Mutations in an antibody Fv directed at a DUF600 family protein

A methionine flanked by lysines marks this site on a DUF600 family protein from Gammaproteobacteria. It sits where a loop runs into a strand, close to the N-terminal helix. All structures and outcomes here are computed, with the effect of each mutation deduced from a predicted complex and never measured.

Target sequence: MSDQALYQKIGQLLVDAGPSNAREIVVRAELFSEGDGGKYEFDYIDNGGVLDWFTPDGRAVGDLTELLVQLRDYFLINDLTAGKGAWSGCEISLAVDKMKLGIKFNYDE

Starting Fv: VH: EVQLVQSGAEVKKPGSSVKVSCKASGGISINNNFSWVRQAPGQGLEWMGVIYPLIDKANYAQKFQGRVTITADESTSTAYMELSSLRSEDTAVYYCARDGFNPEEGDSWGQGTLVTVSS VL: NFMLTQPHSVSESPGKTVTISCTRSSGSIGSSLIQWYQQRPGSAPTTVIYENSNRGSGVPDRFSGSIDSSSNSASLTISGLKTEDEADYYCQSIDSSLKKYVFGGGTKLTVL

The predicted pose of the binder on its target:
């Protein structure tokens, strides 16, 4: 299971779950230590450059949580945290017009 | 700095197909979108299509829908464009172009591949 | 689903300033980002401007890009023109709803 396959699943999930007029989607996630859920904020910028928020359905949030837990496990198994231990959250950005995904990881706690 | 190196010139007969390759020296990530753009002699740039590796999807200009297939192979760092049912008006230089992952980078272009379609 | 229209040619003297326009036919010019490419005769295109106003690697400060919502256009401005700036220039954008690229028809810049 490569991290690239996980990024592709995350990207496709956000394309499907986001507003149809979104030019950019931003997700802020803090994962619970148990790995069974998280705290989420979902924002987007529309085609007119206006910032707003959205709420995806609970199935999409659940699927995203599973993907992020798998990505966190991937980082740990492959020693990709540079000695910082498991990341506790992330900020995901999707440029929908360019189909580009970025993830910034948070290690604080 | 990324270099895109394309396969060599080809001469093809009408009705045949051509597959042009484009190797990226720095590798490919899911955020590296590849376009194929052609230029007939004395003409402007004509966009043919793009591959979005993030969602494993290609989009094509309407003119080429059904004749063009664009793919990317991350394991070999190579993008491909295949154009079928060639005609004489398909004679052109075919360019690959890769967009930058980060805002600090602009697009990179391959050197071009001349495809000549003649009987 | 939109077109980008450029003048077919422009010309100006060395040391002067030229502006090449790129007008979007429908929808807002601000809906997606604009790239500009330079193509010298016999060469592959190279990036001059990406994402509206950022210069490509090695591109001099005298090249700049801008957006004008009121005319629904992007502009490439070249100040202090040099003979080596003589080339074809193309603008490019993305139709965000169709996820397809759109190129302008190109502008031949002559430096006289």
């Amino acid at each position: 299971m490569s991290d690239q396959a996980l990024y592709q699943k995350i990207g496709q999930l956000l394309v499907d779950a986001g507003p149809s007029n979104a030019r950019e989607i931003v997700v802020r996630a803090e994962l619970f230590s148990e790995g069974d859920g998280g705290k989420y904020e979902f924002d987007y910028i529309d085609n007119g450059g206006v910032l707003d928020w959205f709420t995806p359905d609970g199935r999409a949030v659940g699927d995203l949580t599973e993907l992020l837990v798998q990505l966190r496990d991937y980082f740990l198994i492959n020693d990709l945290t540079a000695g910082k231990g498991a990341w506790s959250g992330c900020e995901i950005s999707l440029a929908v017009d360019k189909m580009k995904l970025g993830i910034k990881f948070n290690y604080d706690e | 700095e990324v270099q895109l190196v394309q396969s060599g010139a080809e001469v093809k007969k009408p009705g045949s197909s051509v597959k042009v390759s484009c190797k990226a020296s720095g590798g490919i990530s899911i955020n590296n979108n590849f376009s194929w753009v052609r230029q007939a002699p004395g003409q402007g740039l004509e966009w043919m299509g793009v591959i979005y590796p993030l969602i494993d999807k290609a989009n094509y200009a309407q003119k080429f829908q059904g004749r063009v297939t664009i793919t990317a192979d991350e394991s070999t760092s190579t993008a491909y464009m295949e154009l079928s049912s060639l005609r004489s008006e398909d004679t052109a230089v075919y360019y690959c172009a890769r967009d930058g992952f980060n805002p600090e980078e602009g697009d990179s272009w391959g050197q071009g591949t001349l495809v000549t379609v003649s009987s | 689903n939109f077109m980008l229209t450029q003048p077919h040619s422009v010309s100006e003297s060395p040391g002067k300033t030229v502006t090449i326009s790129c007008t979007r036919s429908s929808g807002s010019i601000g809906s997606s980002l604009i790239q500009w490419y330079q193509q010298r005769p016999g060469s592959a295109p190279t990036t001059v401007i990406y994402e509206n106003s950022n210069r490509g690697s090695g591109v001099p400060d005298r090249f700049s890009g801008s957006i004008d919502s009121s005319s629904n256009s992007a502009s490439l401005t070249i100040s202090g023109l040099k003979t080596e700036d003589e080339a074809d220039y193309y603008c490019q954008s993305i139709d965000s709803s169709l996820k397809k690229y759109v190129f302008g028809g190109g502008t031949k810049l002559t430096v006289l």

Binder residues carry the prefix H: or L: for the heavy or light chain, and unprefixed residues belong to the target. Numbering is sequential along each chain and follows no antibody scheme. Each candidate is made from, and compared with, the template, meaning the best design so far.

In the starting design, H:Tyr52, H:Leu54 and H:Ile55 of CDR-H2 gather around Met99, joined by L:Lys99 of CDR-L3. CDR-H1 spans the helix and the strand, CDR-H3 meets Lys100, and L:Glu51 of CDR-L2 pairs with Lys98.

The first candidate, H:Ile55Gln, is expected to reduce affinity sharply. The isoleucine rests against Met99, whereas the glutamine variant cannot be placed reliably on the target. A polar amide is probably a poor substitute for hydrocarbon beside the largely nonpolar methionine.

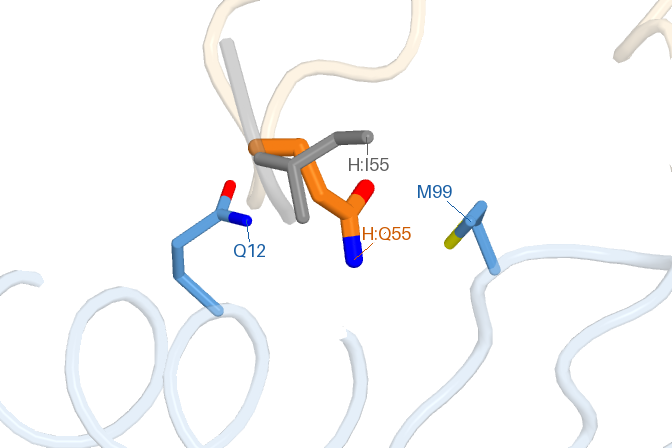
H:Ile55Gln is laid onto the template's pose, with the old side chain in gray, the new one in orange, and target Gln12 and Met99 in blue. Throughout, dashed lines are the polar contacts of just the one model drawn; the text counts only contacts that most of the models share.

Combining H:Ile55Tyr with L:Ser31Ile gives a poorer predicted binder. The first mutation puts a bulky ring where isoleucine meets Met99, and the second replaces a CDR-L1 serine that only grazes Arg23 and Asn47. The new pose is uncertain. The tyrosine is the likelier cause because it alters a closer contact, though it is not tested alone.

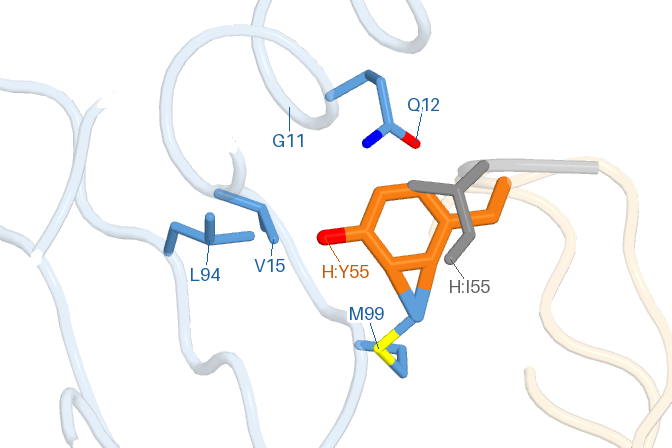
H:Ile55Tyr is shown with target Gly11, Gln12, Val15, Leu94 and Met99.

H:Leu54Ile with L:Ser96Tyr is a much poorer predicted binder. H:Leu54 fits between Gly11 of the helix and Met99, Lys100 and Leu101 of the strand, while L:Ser96 in CDR-L3 lies against Asp97. No dependable pose emerges. Isoleucine is just as nonpolar as leucine but branches nearer the backbone, so it may fit badly, or the tyrosine may crowd the target loop.

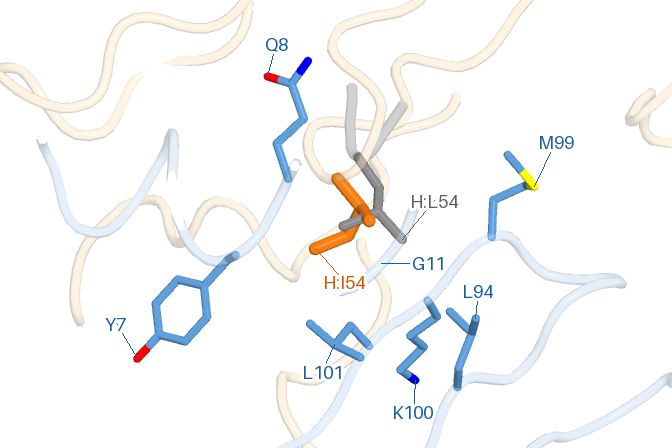
H:Leu54Ile appears among target residues including Gly11, Met99 and Leu101.

A large reduction in affinity is expected from H:Asp99Trp with L:Lys99Val. In the template, H:Asp99 of CDR-H3 touches Lys100, and L:Lys99 reaches Met99. The candidate removes a negative charge beside a target lysine and shortens a side chain that covers the methionine. Either could matter, and its own contacts are unresolved.

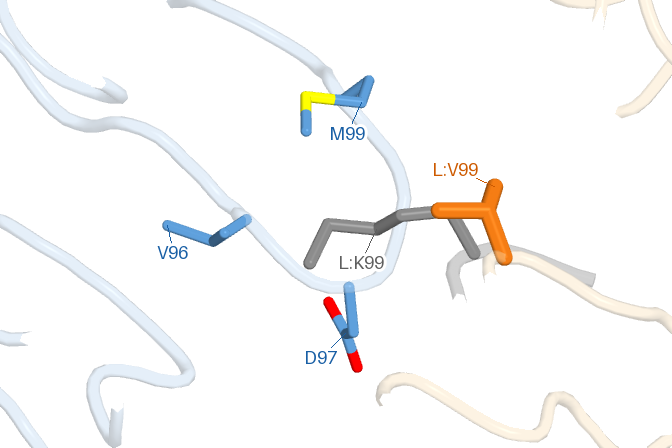
L:Lys99Val is overlaid on the template's pose near target Val96, Asp97 and Met99.

On its own, L:Glu51Phe is expected to reduce affinity. The glutamate forms a salt bridge with Lys98, which an uncharged ring cannot reproduce, and the variant finds no clear placement. This suggests that Lys98 is better served by an opposite charge than by added hydrophobic surface.

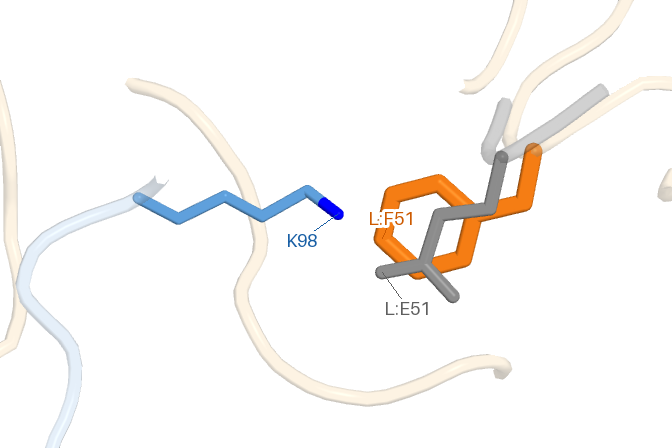
L:Glu51Phe is shown beside target Lys98.

H:Asn31Arg makes a poorer predicted binder. This CDR-H1 asparagine lies against Lys100 and Leu101 and hydrogen bonds to the Leu101 backbone. With arginine the pose is doubtful, perhaps because a long, positive side chain sits badly so close to the strand and its lysine.

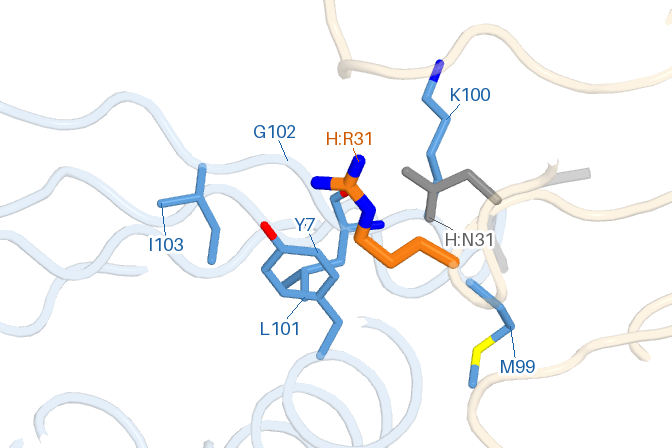
H:Asn31Arg is drawn with target Tyr7 and the strand from Met99 to Ile103.

Together, H:Ile30Asn, H:Pro53Ala and L:Ser32Asn are expected to reduce affinity. H:Ile30 covers Gln4, Tyr7 and Gln8, the backbone of H:Pro53 hydrogen bonds to Gln8, and L:Ser32 just brushes Asp97. The replacements have no trustworthy contacts to compare. A more polar H:30 or a more flexible CDR-H2 could each loosen the hold on the helix.

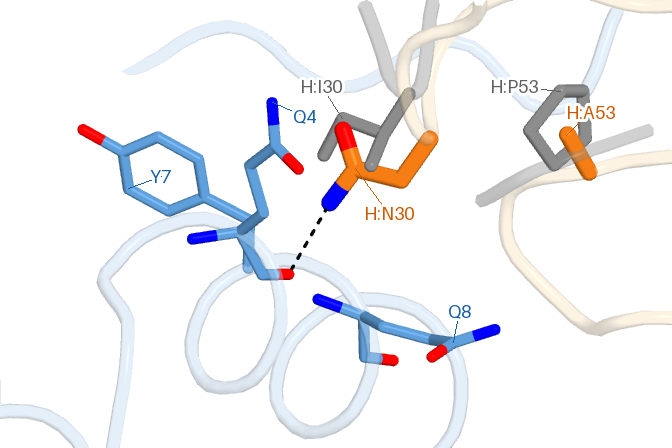
H:Ile30Asn and H:Pro53Ala appear with target Gln4, Tyr7 and Gln8.

H:Ile30Val alone is expected to enhance affinity, and it becomes the template. Valine, one carbon smaller, trades the packing against Gln4, Tyr7 and Gln8 for a hydrogen bond from its backbone to Gln4. Elsewhere H:Phe101 gains contact with Lys98, while the backbone hydrogen bonds from H:Gly100 to Lys100 and from L:Gly30 to Arg23 disappear. A smaller side chain that is still nonpolar may let the Fv settle more comfortably against the helix.

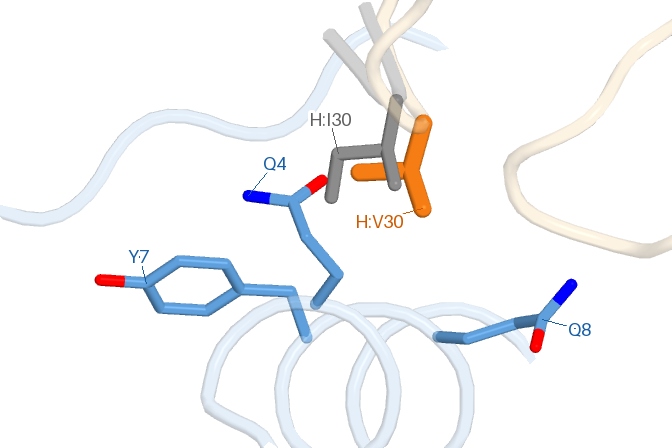
H:Ile30Val is shown with target Gln4, Tyr7 and Gln8.

The candidate carrying H:Pro53Ser, H:Leu54Lys and H:Phe101Trp is a far poorer predicted binder. It removes the proline next to Gln8, puts a charge where leucine meets Met99 and Leu101, and enlarges the CDR-H3 ring that lies on Lys98 and Lys100. Burying a lysine is a plausible cost, but the pose is unresolved and the effects cannot be separated.

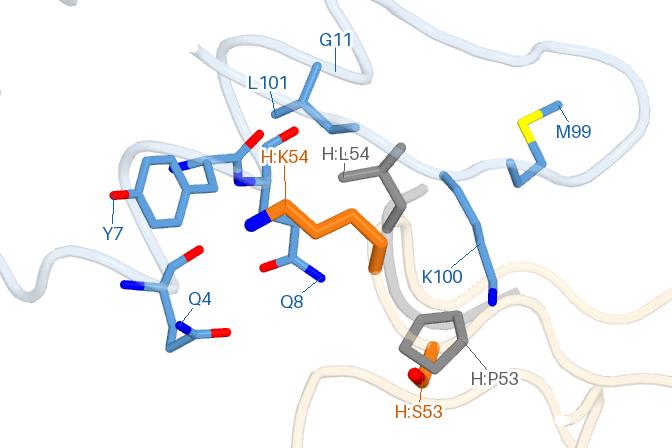
H:Leu54Lys and H:Pro53Ser are laid onto the template's pose near target Gln8, Gly11, Met99 and Leu101.

Changing CDR-H2 through H:Tyr52Gly, H:Leu54Phe and H:Ile55Thr is expected to reduce affinity greatly. Each of the original residues touches Met99, and H:Ile55 also reaches Gln12 in this template. Glycine removes a side chain, phenylalanine adds bulk and threonine adds polarity. Together they probably dismantle the nonpolar surroundings of the methionine, and no convincing complex is predicted.

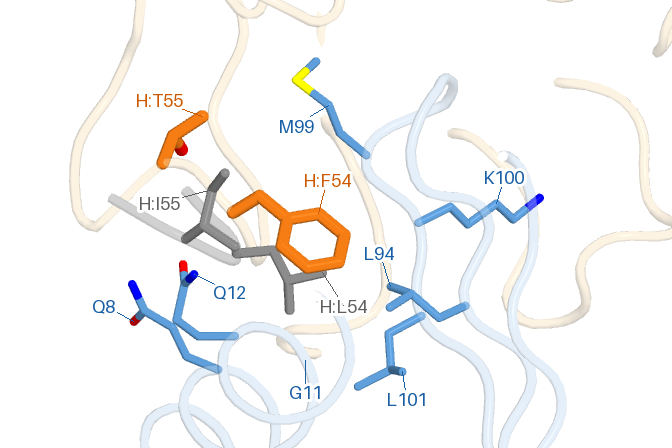
H:Leu54Phe and H:Ile55Thr are drawn with target residues including Gly11, Gln12, Met99 and Leu101.

With H:Leu54Phe, H:Phe101Asp and L:Glu51Asp, the Fv is a much poorer predicted binder. Its placement is uncertain, so only the old contacts offer clues. The ring at H:54 may be too large for the space by Gly11, H:101 loses the aromatic face it presents to Lys98 and Lys100, and the shorter acid at L:51 may fall short of Lys98.

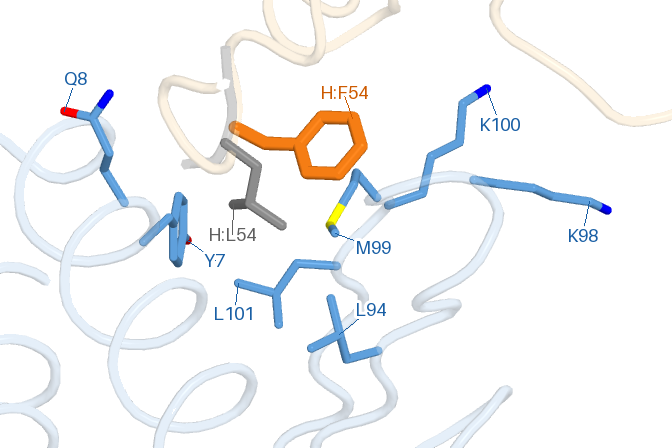
H:Leu54Phe is overlaid on the template's pose near target Tyr7, Gln8, Met99 and Leu101.

H:Asn31Ile plus L:Ser96Asn is expected to reduce affinity substantially. Isoleucine cannot make the asparagine's side-chain hydrogen bond to the Leu101 backbone, while L:Ser96 has only a glancing contact with Asp97 in this template. That points toward H:31, although the paired mutation and the lack of a reliable pose leave the question open.

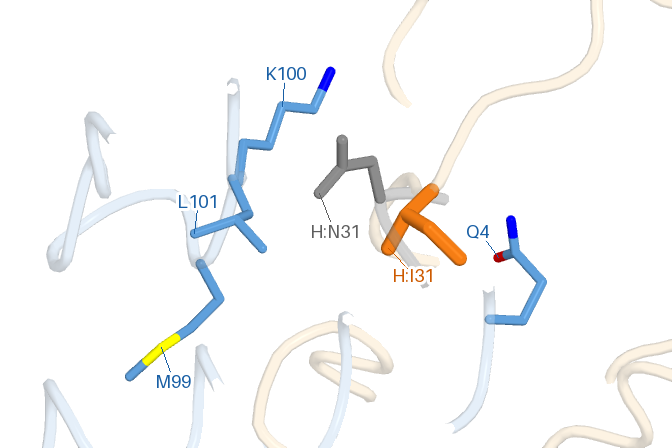
H:Asn31Ile is laid onto the template's pose with target Gln4, Met99, Lys100 and Leu101.

H:Phe101Ile is expected to leave affinity about unchanged, and the template stays as it is. The phenylalanine lies against Lys98 and Lys100, whereas isoleucine makes no consistent contact. Its neighbor H:Gly100 recovers the backbone hydrogen bond to Lys100, which may offset the loss. The aromatic ring appears dispensable.

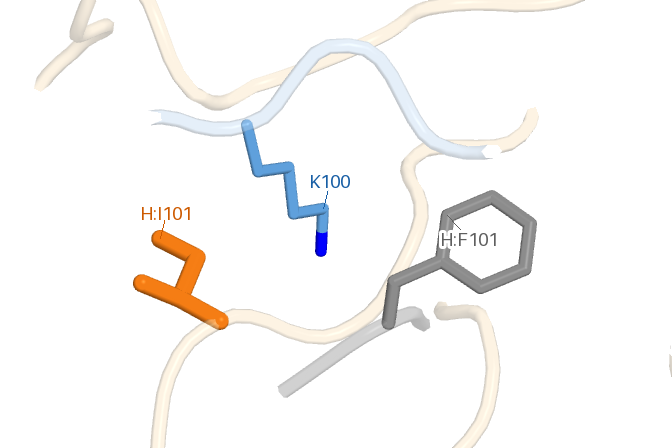
H:Phe101Ile is shown beside target Lys100, with the template laid onto the new pose.

A poorer predicted binder results from H:Asn31Arg, H:Tyr52Phe and H:Asn102Ser. Arginine again replaces the asparagine bonded to Leu101, the H:52 ring on Met99 loses its hydroxyl, and H:102, at the fringe of Lys100, shrinks. The new contacts cannot be assigned. Since H:Asn31Arg is unfavorable alone, it could account for the result, which says little about the other two.

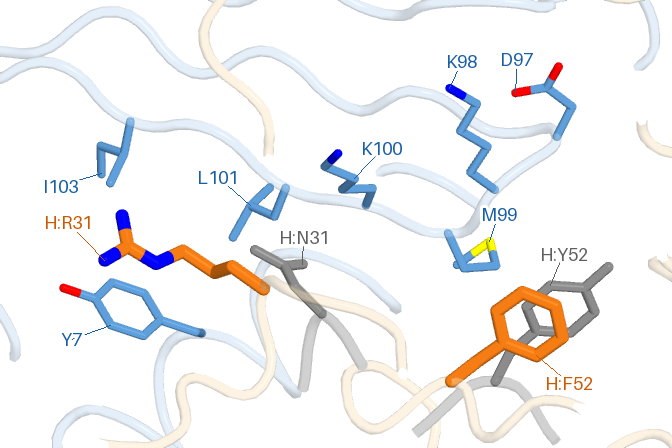
H:Asn31Arg and H:Tyr52Phe appear with target Tyr7, Ile103 and Asp97 through Leu101.

L:Ser31Ile with L:Lys99Trp is a better predicted binder, and both mutations join the template. Tryptophan keeps the contact with Met99 and adds a hydrogen bond to the Val96 backbone. Its indole suits this spot, offering a broad face for methionine and an NH for the loop. L:Ile31 only skims Arg23 and Asn47, where the serine has no stable contact, so the tryptophan is the likelier contributor, though it is not isolated. Elsewhere H:Gly100 bonds to Lys100 and L:Ser96 closes on Asp97, while H:Phe101 loses its packing against Lys98 and Lys100.

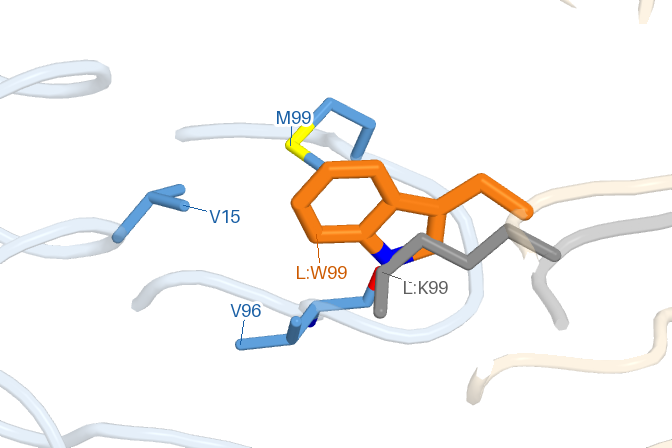
L:Lys99Trp is shown with target Val15, Val96 and Met99.

H:Leu54Tyr and L:Ser96Thr together are expected to reduce affinity markedly. Threonine adds a methyl group beside Asp97, and tyrosine puts a large, polar-tipped ring where leucine fits between Gly11 and the strand. The variant has no well-defined pose. Crowding at H:54 would be consistent with the earlier candidates carrying phenylalanine there.

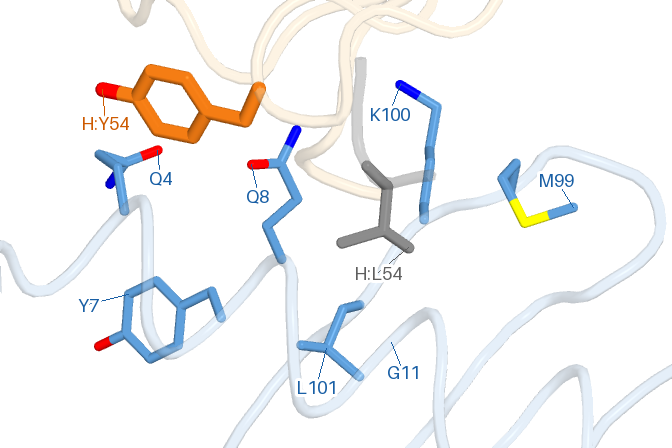
H:Leu54Tyr is overlaid on the template's pose near target Gln8, Gly11, Met99 and Leu101.

The combination of H:Val30Ile, H:Asn31Ile and L:Ile31Ser is a far poorer predicted binder. It restores the starting residues beside Gln4 and near Arg23, and removes the asparagine that now hydrogen bonds with Lys100 and Leu101. No pose can be trusted. The reversal at H:30 probably costs something, and isoleucine at H:31 again accompanies a large drop.

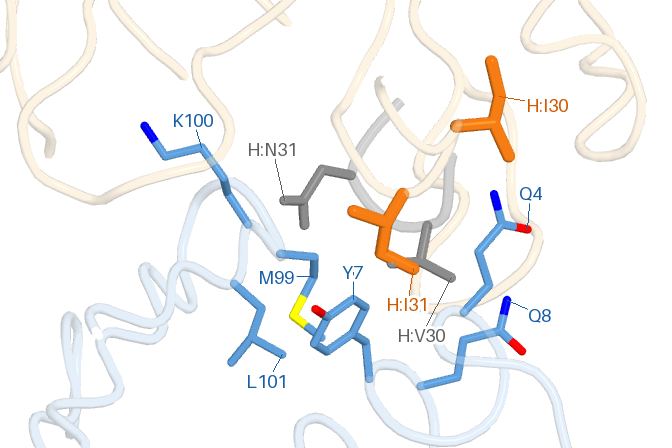
H:Asn31Ile and H:Val30Ile are drawn with target Gln4, Tyr7, Gln8 and Met99 through Leu101.

H:Asn31Leu, H:Phe101Ile and H:Gly106Ala are together expected to enhance affinity, and all three are kept. The pose shifts: H:Leu31 leaves the strand to lie against Gln4 and Tyr7, while H:Val30 gives up its bond to Gln4 and settles on Tyr7 and Leu101. H:Tyr52 moves from Met99 to Lys98, and H:Ile55 loses Gln12. H:Ile101 rests on Lys100, which the phenylalanine only brushes, and H:Ala106 has no lasting contact that would explain an effect. Leucine may permit a rearrangement of CDR-H1 that β-branched isoleucine and charged arginine do not, but no candidate tests it alone.

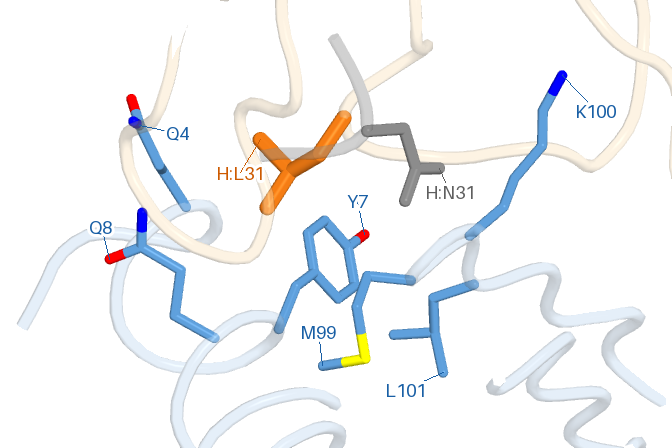
H:Asn31Leu is shown with target Gln4, Tyr7, Gln8 and Met99 through Leu101.

This candidate is the best overall and a far better predicted binder than the starting Fv, although its modelled interface is only moderately certain. It carries H:Ile30Val, H:Asn31Leu, H:Phe101Ile, H:Gly106Ala, L:Ser31Ile and L:Lys99Trp.

Final Fv: VH: EVQLVQSGAEVKKPGSSVKVSCKASGGISVLNNFSWVRQAPGQGLEWMGVIYPLIDKANYAQKFQGRVTITADESTSTAYMELSSLRSEDTAVYYCARDGINPEEADSWGQGTLVTVSS VL: NFMLTQPHSVSESPGKTVTISCTRSSGSIGISLIQWYQQRPGSAPTTVIYENSNRGSGVPDRFSGSIDSSSNSASLTISGLKTEDEADYYCQSIDSSLWKYVFGGGTKLTVL

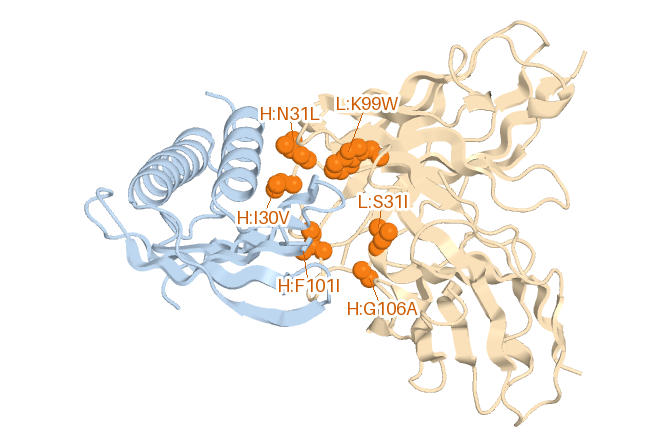
The whole final complex shows the target in pale blue and the binder in pale orange, with side chains that differ from the start as orange spheres.

The predictions favor a closely fitted nonpolar surface around Met99: leucine at H:54, isoleucine at H:55 and tryptophan at L:99, which in the final complex spans Asp97, Lys98 and Met99. Every candidate that replaces H:Leu54 fares much worse, though always in company with other mutations. Against the helix and Leu101, they favor valine at H:30 and, in the final combination, leucine at H:31. In that pose, H:Ile28 and H:Val30 form backbone-to-backbone hydrogen bonds with Ile103 and Leu101, respectively.

For the target's lysines, the predictions favor keeping acidic partners, most clearly L:Glu51 for Lys98. The case for H:Asp99 beside Lys100 is less direct, and the final salt bridge from H:Glu104 to Lys104 is untested. H:101 accepts either phenylalanine or isoleucine. The predictions argue against aromatic, charged or β-branched residues at H:54, polar or bulky ones at H:55, arginine or isoleucine at H:31, and removing the charge at L:51.